# Design review: an antibody Fv against a Neisseriaceae acetyltransferase

Target, an acetyltransferase from Neisseriaceae: MQTRIIPLAACPRHIEQLALALHAEWQDFAPWSEMEKIRAYYARCLDGGSLPLAWLAVDGENRLLGSAALKRHDIAELPQYEYWLGDVFVLPEARGRGVGARLIEYALQQAREMALPELYLYTPDVQAVYAKYGWREIETRRHNGEIVSVMRLRLGGREGEAV

Starting Fv, with heavy (HC) and light (LC) chains each numbered sequentially: VH: EVQLVQSGAEVKKPGESLKISCKGSGYKYPGSVIGWVRQMPGKGLEWMGMILIFQNFDRYSPSFQGQVTISADKSITTAYLQWSSLKASDTAMYYCARLAIIDFGLLAFPWGQGTLVTVSS VL: DIVMTQTPLSSPVTLGQPASISCRSSQSLLDDDGHHYISWLQQRPGQPPRLLIYKVSNRLSGVPDRFSGSGAGTDFTLKISRVEAEDVGVYYCMQDLGLHNTFGGGTKVEIK

The structures and binding effects described here, however plausible, are computed rather than measured.

## CDR-H1, CDR-H2 and CDR-L3

Candidate 1 is HC G31E + LC G98N. HC Gly31 shares a backbone hydrogen bond with target Asp47, and LC Gly98 grazes target Asn62. When introduced into this binder, the pair is predicted to impair binding. HC Glu31 keeps the bond, but LC Asn98 only brushes target Arg13, and neighbouring LC residues lose backbone bonds to target Arg13 and Asn62. CDR-L3 may be displaced, though neither edit is tested alone.

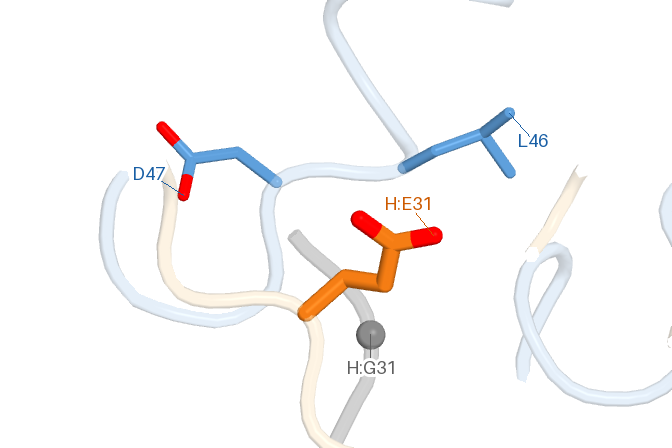
HC G31E beside target Leu46 and Asp47, with the old side chain gray, the new one orange and target residues blue. Throughout, dashed lines are the polar contacts of just the one model drawn; only those that persist from model to model count as bonds in the text.

Candidate 2 makes LC L97F in the starting design, where the leucine's backbone bonds to target Arg13 and Asn62. With this edit, predicted binding improves, and it is carried forward. LC Phe97 keeps both bonds and also lies against target Arg13. Aromatic rings pair well with arginine, which probably outweighs the loss of LC Asp96's backbone bond to that residue.

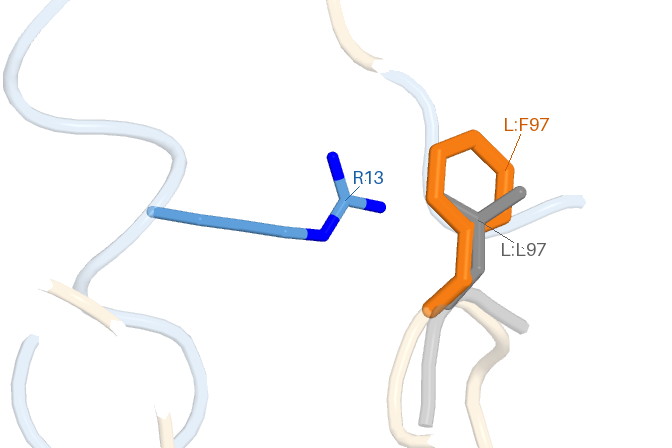
LC L97F beside target Arg13.

Candidate 3 is HC F57M + LC G98Q. HC Phe57 rests on target Ile6 and Pro7, while LC Gly98 just reaches target Asn62. Edited this way, the binder is expected to bind far less strongly than the best design so far. The complex cannot be modelled with confidence, so no contacts explain the loss.

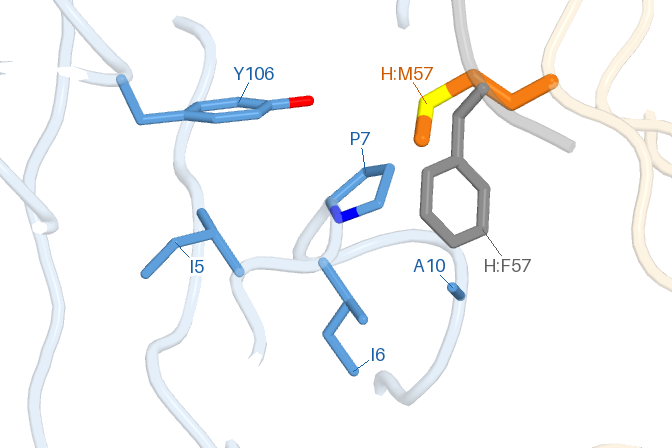
HC F57M with target Ile5, Ile6, Pro7, Ala10 and Tyr106.

## CDR-L1 at target Arg13

Candidate 4, LC D31R, replaces an aspartate that lies against target Arg13 and forms a salt bridge with it. In this variant, the binder's modelled hold on the target is much weaker. LC Arg31 reaches target His14 and Asn62 but puts a positive charge beside target Arg13, and LC Phe97 loses its packing there. Trading attraction for repulsion is the likely cost.

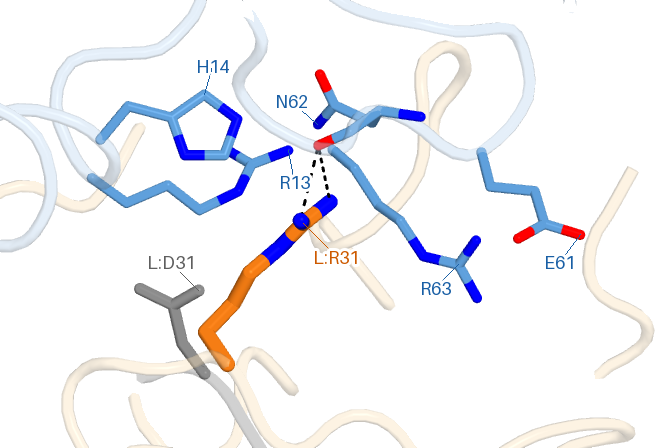
LC D31R among target Arg13, His14, Glu61, Asn62 and Arg63.

## Around target Pro7, Pro12 and Gly49

Candidate 5, HC L52I, alters a leucine touching target Pro7 and Ala9. Under this edit, predicted affinity holds about steady, and the leucine stays. HC Ile52 keeps both contacts and adds target Ala10, while HC Gln55 leaves target Gly48. The gain and loss may cancel.

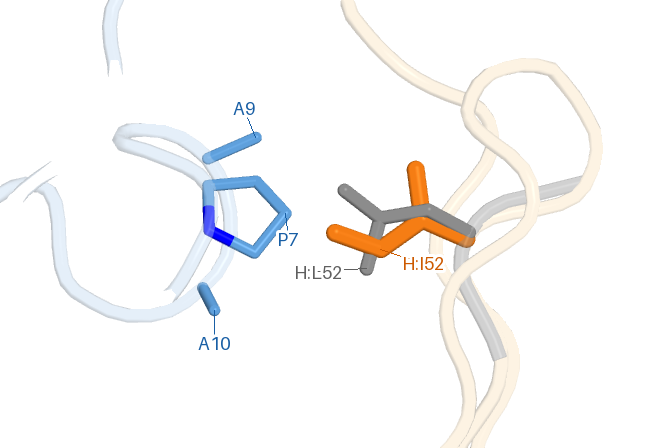
HC L52I with target Pro7, Ala9 and Ala10.

Candidate 6 is HC I101M + HC L106W. HC Ile101 sits against target Ala9, Pro12 and Leu46, and HC Leu106 against target Ala10 and Pro12. This variant is predicted to be a far weaker binder than the best design so far. HC Met101 trades target Ala9 for Ile15, and HC Trp106 keeps only target Pro12. Nearby, HC Phe104 loses both its contact with that proline and its backbone bond to target Arg13, suggesting that the new side chains unseat CDR-H3.

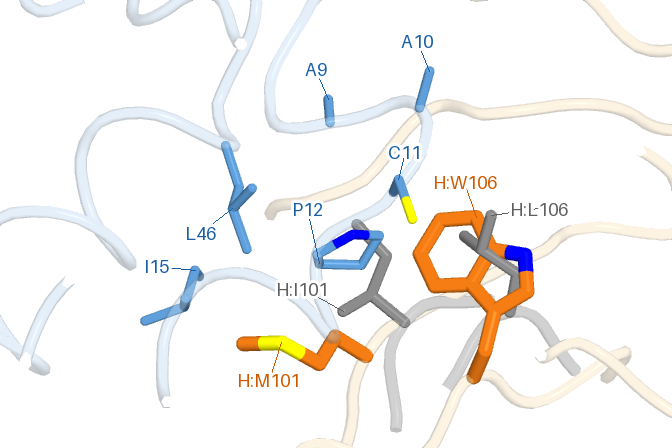
HC I101M + HC L106W around target Ala9, Ala10, Pro12, Ile15 and Leu46.

Candidate 7, HC Y29H + HC L106D, changes that same leucine and a tyrosine resting on target Gly49. Introduced together, these edits impair computed binding. Neither new residue holds a lasting contact, and HC Ile101 comes away from target Ala9, Pro12 and Leu46. A carboxylate probably suits this nonpolar patch poorly, though the histidine may share the blame.

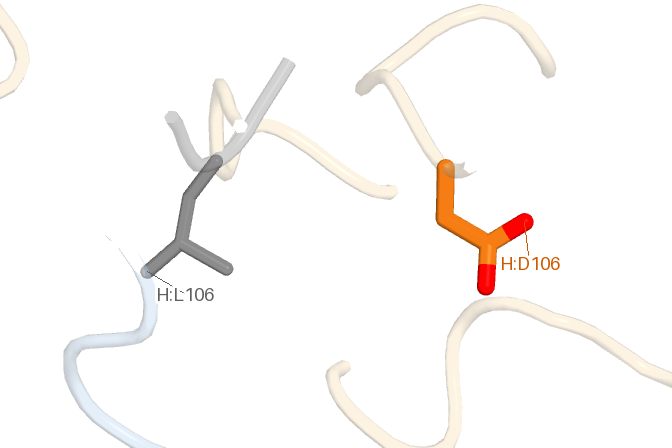
HC L106D, with the old binder laid onto the new pose and no target residue close enough to draw.

Candidate 8, HC F54Q, replaces a phenylalanine with no consistent target contact. Here predicted binding is essentially unaffected, and the edit is not kept. HC Gln54 touches target Gly49, apparently too small a gain to matter.

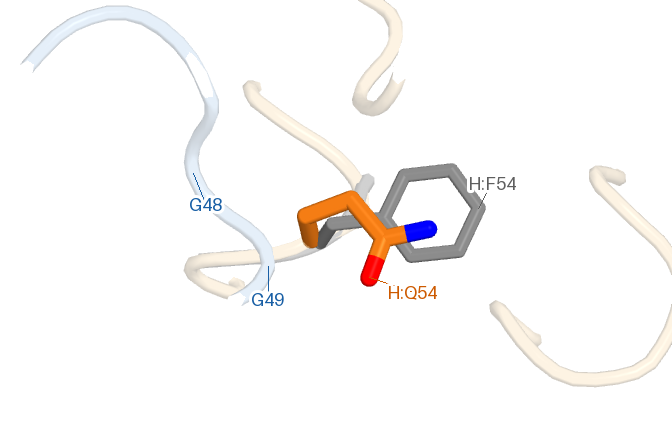
HC F54Q near target Gly48 and Gly49.

Candidate 9 is HC L106I + LC L99M. HC Leu106 covers target Ala10 and Pro12, and LC Leu99 meets target Arg4 and Asn62. With these edits, the binder is expected to bind much less strongly. HC Ile106 retains only target Pro12 and LC Met99 only target Asn62, although HC Arg59 gains a bond to the backbone of target Ala10. Both replacements are hydrophobic, so shape seems to matter at one or both sites.

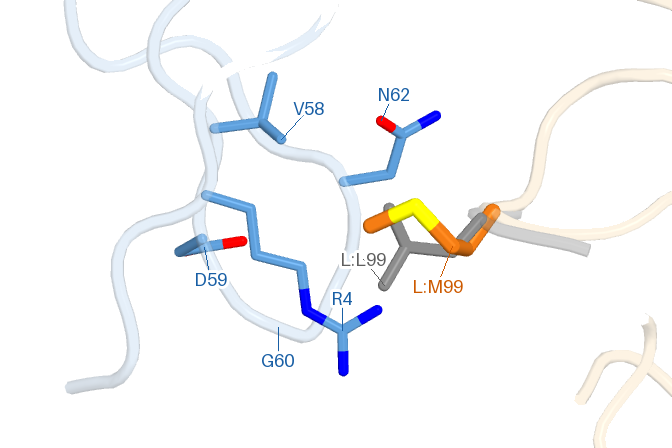
LC L99M with target Arg4, Val58, Asp59, Gly60 and Asn62.

Candidate 10 is HC F54K + HC F57W. HC Phe54 has no stable partner, whereas HC Phe57 lies on target Ile6 and Pro7. In this variant, the predicted hold on the target is stronger, and both edits join LC L97F in the best design so far. HC Lys54 forms a salt bridge with target Asp47 and runs along target Gly48 and Gly49. HC Trp57 keeps the old contacts and extends to target Ala10. The charge pairing, the broader ring or both could be responsible.

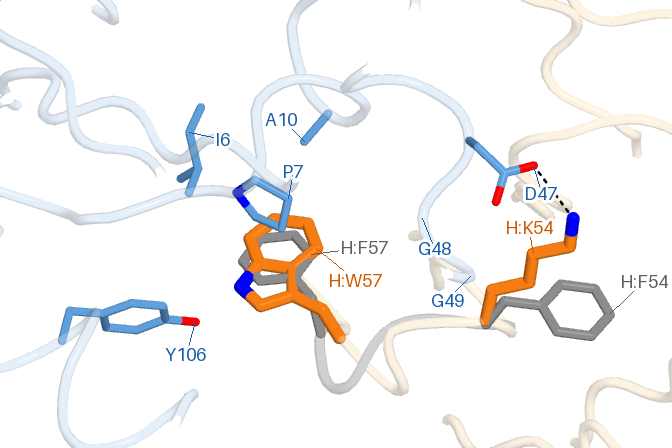
HC F54K + HC F57W with target Ile6, Pro7, Ala10, Asp47, Gly48 and Gly49.

Candidate 11, HC L52F, returns to the leucine over target Pro7 and Ala9. Under this edit, computed affinity goes down. HC Phe52 adds target Gly48, and HC Gln55 gains hydrogen bonds to target Gly48 and Trp55, while HC Met50 loses target Ala10. These contacts do not readily explain the decline, though the ring may be too bulky.

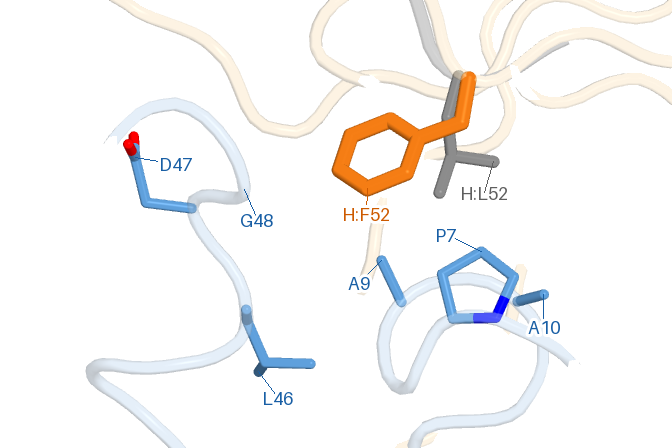
HC L52F with target Pro7, Ala9, Ala10 and Gly48.

## CDR-H1 and the CDR-L3 edge

Candidate 12 is HC G31R + LC G98H. In the best design so far, these glycines make backbone hydrogen bonds to target Asp47 and Asn62, respectively. The variant is modelled as a far weaker binder. Both bonds disappear: HC Arg31 merely skims target Ala43 and Leu46, and LC His98 skims target Arg13, Glu61 and Asn62. One or both positions may need glycine's small size or backbone freedom.

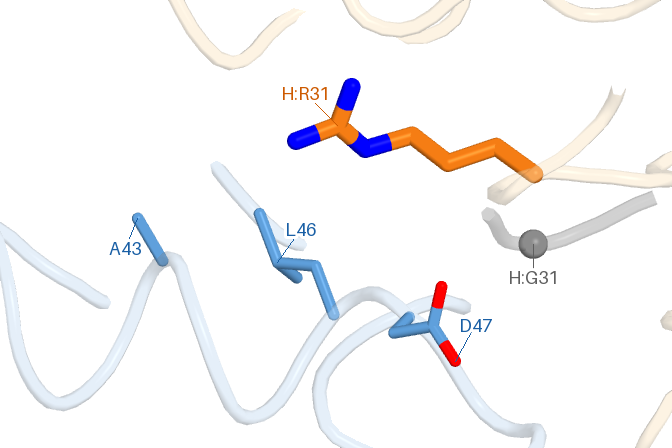
HC G31R near target Ala43, Leu46 and Asp47.

Candidate 13 is LC F97H + LC L99K. LC Phe97 lies against target Arg13 and bonds through its backbone to that residue and target Asn62, while LC Leu99 contacts target Arg4, Gly60 and Asn62. In this binder, the pair is predicted to impair binding severely. LC His97 keeps only the bond to target Arg13. LC Lys99 loses the leucine's packing and brings its positive charge close to target Arg4. Lost packing and repulsion probably both contribute.

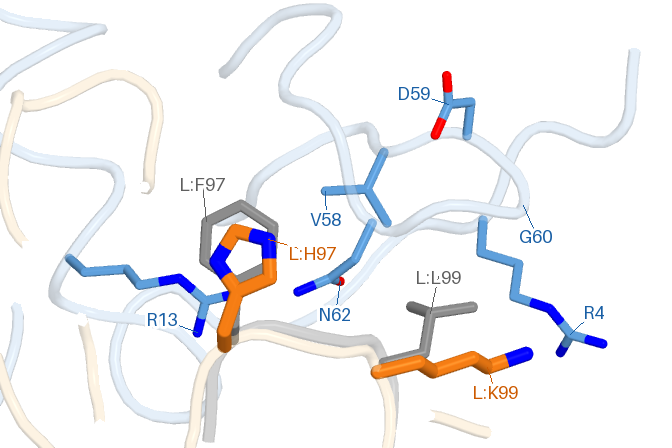
LC F97H + LC L99K with target Arg4, Arg13, Gly60 and Asn62.

## Loops around the target's Pro12 to Leu20 stretch and Asp47

Candidate 14 is LC D31S + LC D32F. LC Asp31 makes the salt bridge to target Arg13, and LC Asp32 touches and hydrogen-bonds to target Gln17. With this pair, predicted binding improves, and both edits are carried forward. LC Ser31 stays against target Arg13 with a hydrogen bond, and LC Phe32 spreads across target Gln17 and Leu20. The salt bridge thus appears dispensable here, perhaps because a neutral bond and new nonpolar contact make up for it.

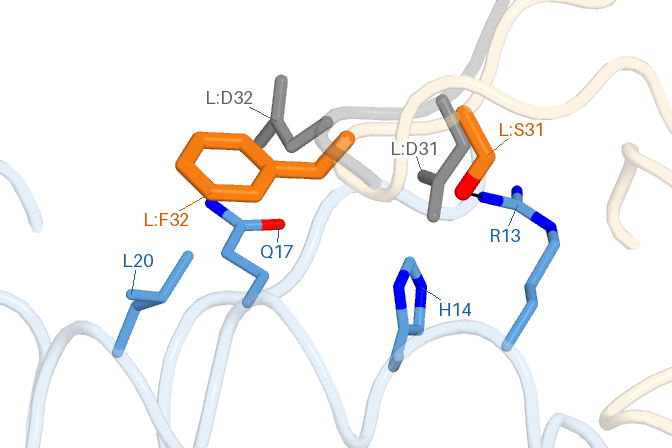
LC D31S + LC D32F with target Arg13, His14, Gln17 and Leu20.

Candidate 15 is HC G31E + LC D96G. At this stage HC Gly31 only grazes target Asp47, as LC Asp96 does target Arg13. So edited, the binder is expected to bind far less strongly. No reliable pose emerges to explain why, although the result agrees with the earlier candidates that replace HC Gly31.

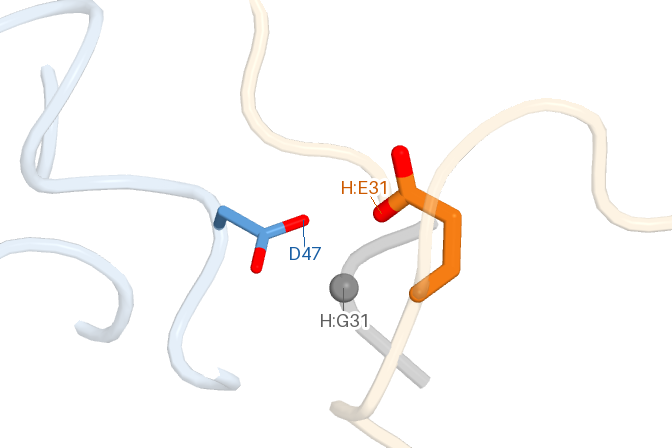
HC G31E near target Asp47, with the variant laid onto the earlier design's pose.

Candidate 16 is HC F104L + LC V56A. HC Phe104 rests on target Pro12 and Ile15 and shares a backbone bond with target Arg13, while LC Val56 makes no regular contact. Under these edits, predicted affinity is about level, and neither is kept. HC Leu104 preserves those contacts and LC Ala56 stays uninvolved, though LC Phe32 loses target Leu20. An aromatic ring seems unnecessary at HC position 104.

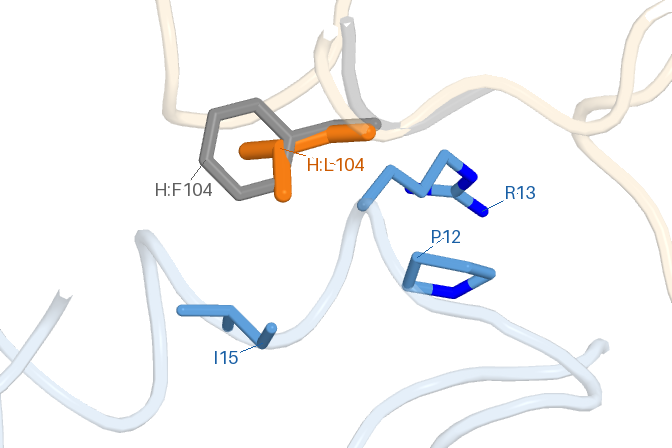
HC F104L with target Pro12, Arg13 and Ile15.

## The whole interface

The best design overall is candidate 14, which carries HC F54K + HC F57W + LC D31S + LC D32F + LC L97F. It is predicted to bind far better than the starting design, and its interface is modelled with confidence.

Final sequence: VH: EVQLVQSGAEVKKPGESLKISCKGSGYKYPGSVIGWVRQMPGKGLEWMGMILIKQNWDRYSPSFQGQVTISADKSITTAYLQWSSLKASDTAMYYCARLAIIDFGLLAFPWGQGTLVTVSS VL: DIVMTQTPLSSPVTLGQPASISCRSSQSLLSFDGHHYISWLQQRPGQPPRLLIYKVSNRLSGVPDRFSGSGAGTDFTLKISRVEAEDVGVYYCMQDFGLHNTFGGGTKVEIK

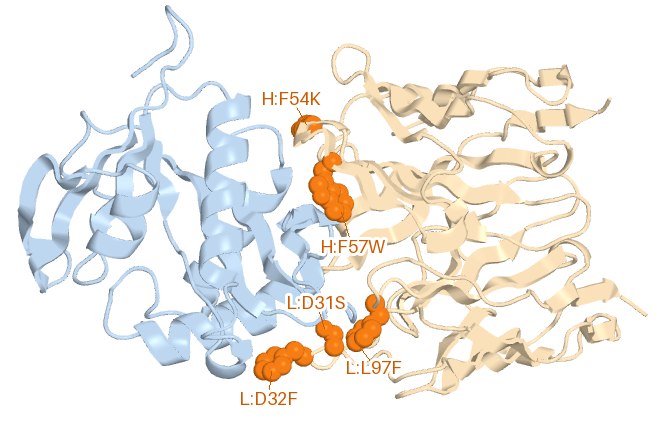
The final complex, with the target pale blue, the binder pale orange and side chains that differ from the start as orange spheres.

The predictions favor closely fitted hydrophobic side chains over target Pro7, Ala9, Ala10 and Pro12. These are HC Ile101 and HC Leu106, with leucine or isoleucine at HC position 52 and phenylalanine or leucine at HC position 104. Alongside, they favor HC Trp57 on target Ile6, Pro7 and Ala10 together with HC Lys54 opposite target Asp47.

Around target Arg13, they favor an aromatic ring at LC position 97 and a small hydrogen-bonding side chain at LC position 31. Serine there does best as part of a pair with LC Phe32, which covers target Gln17 and Leu20. LC Leu99 remains the preferred partner for target Arg4, Gly60 and Asn62.

The predictions disfavor positive charge beside target Arg13 or Arg4, and extra bulk or a carboxylate among the aliphatic residues on the nonpolar patch. They also favor keeping HC Gly31, LC Gly98 and HC Leu106: every candidate that replaces one fares worse, although each of those candidates carries a second edit.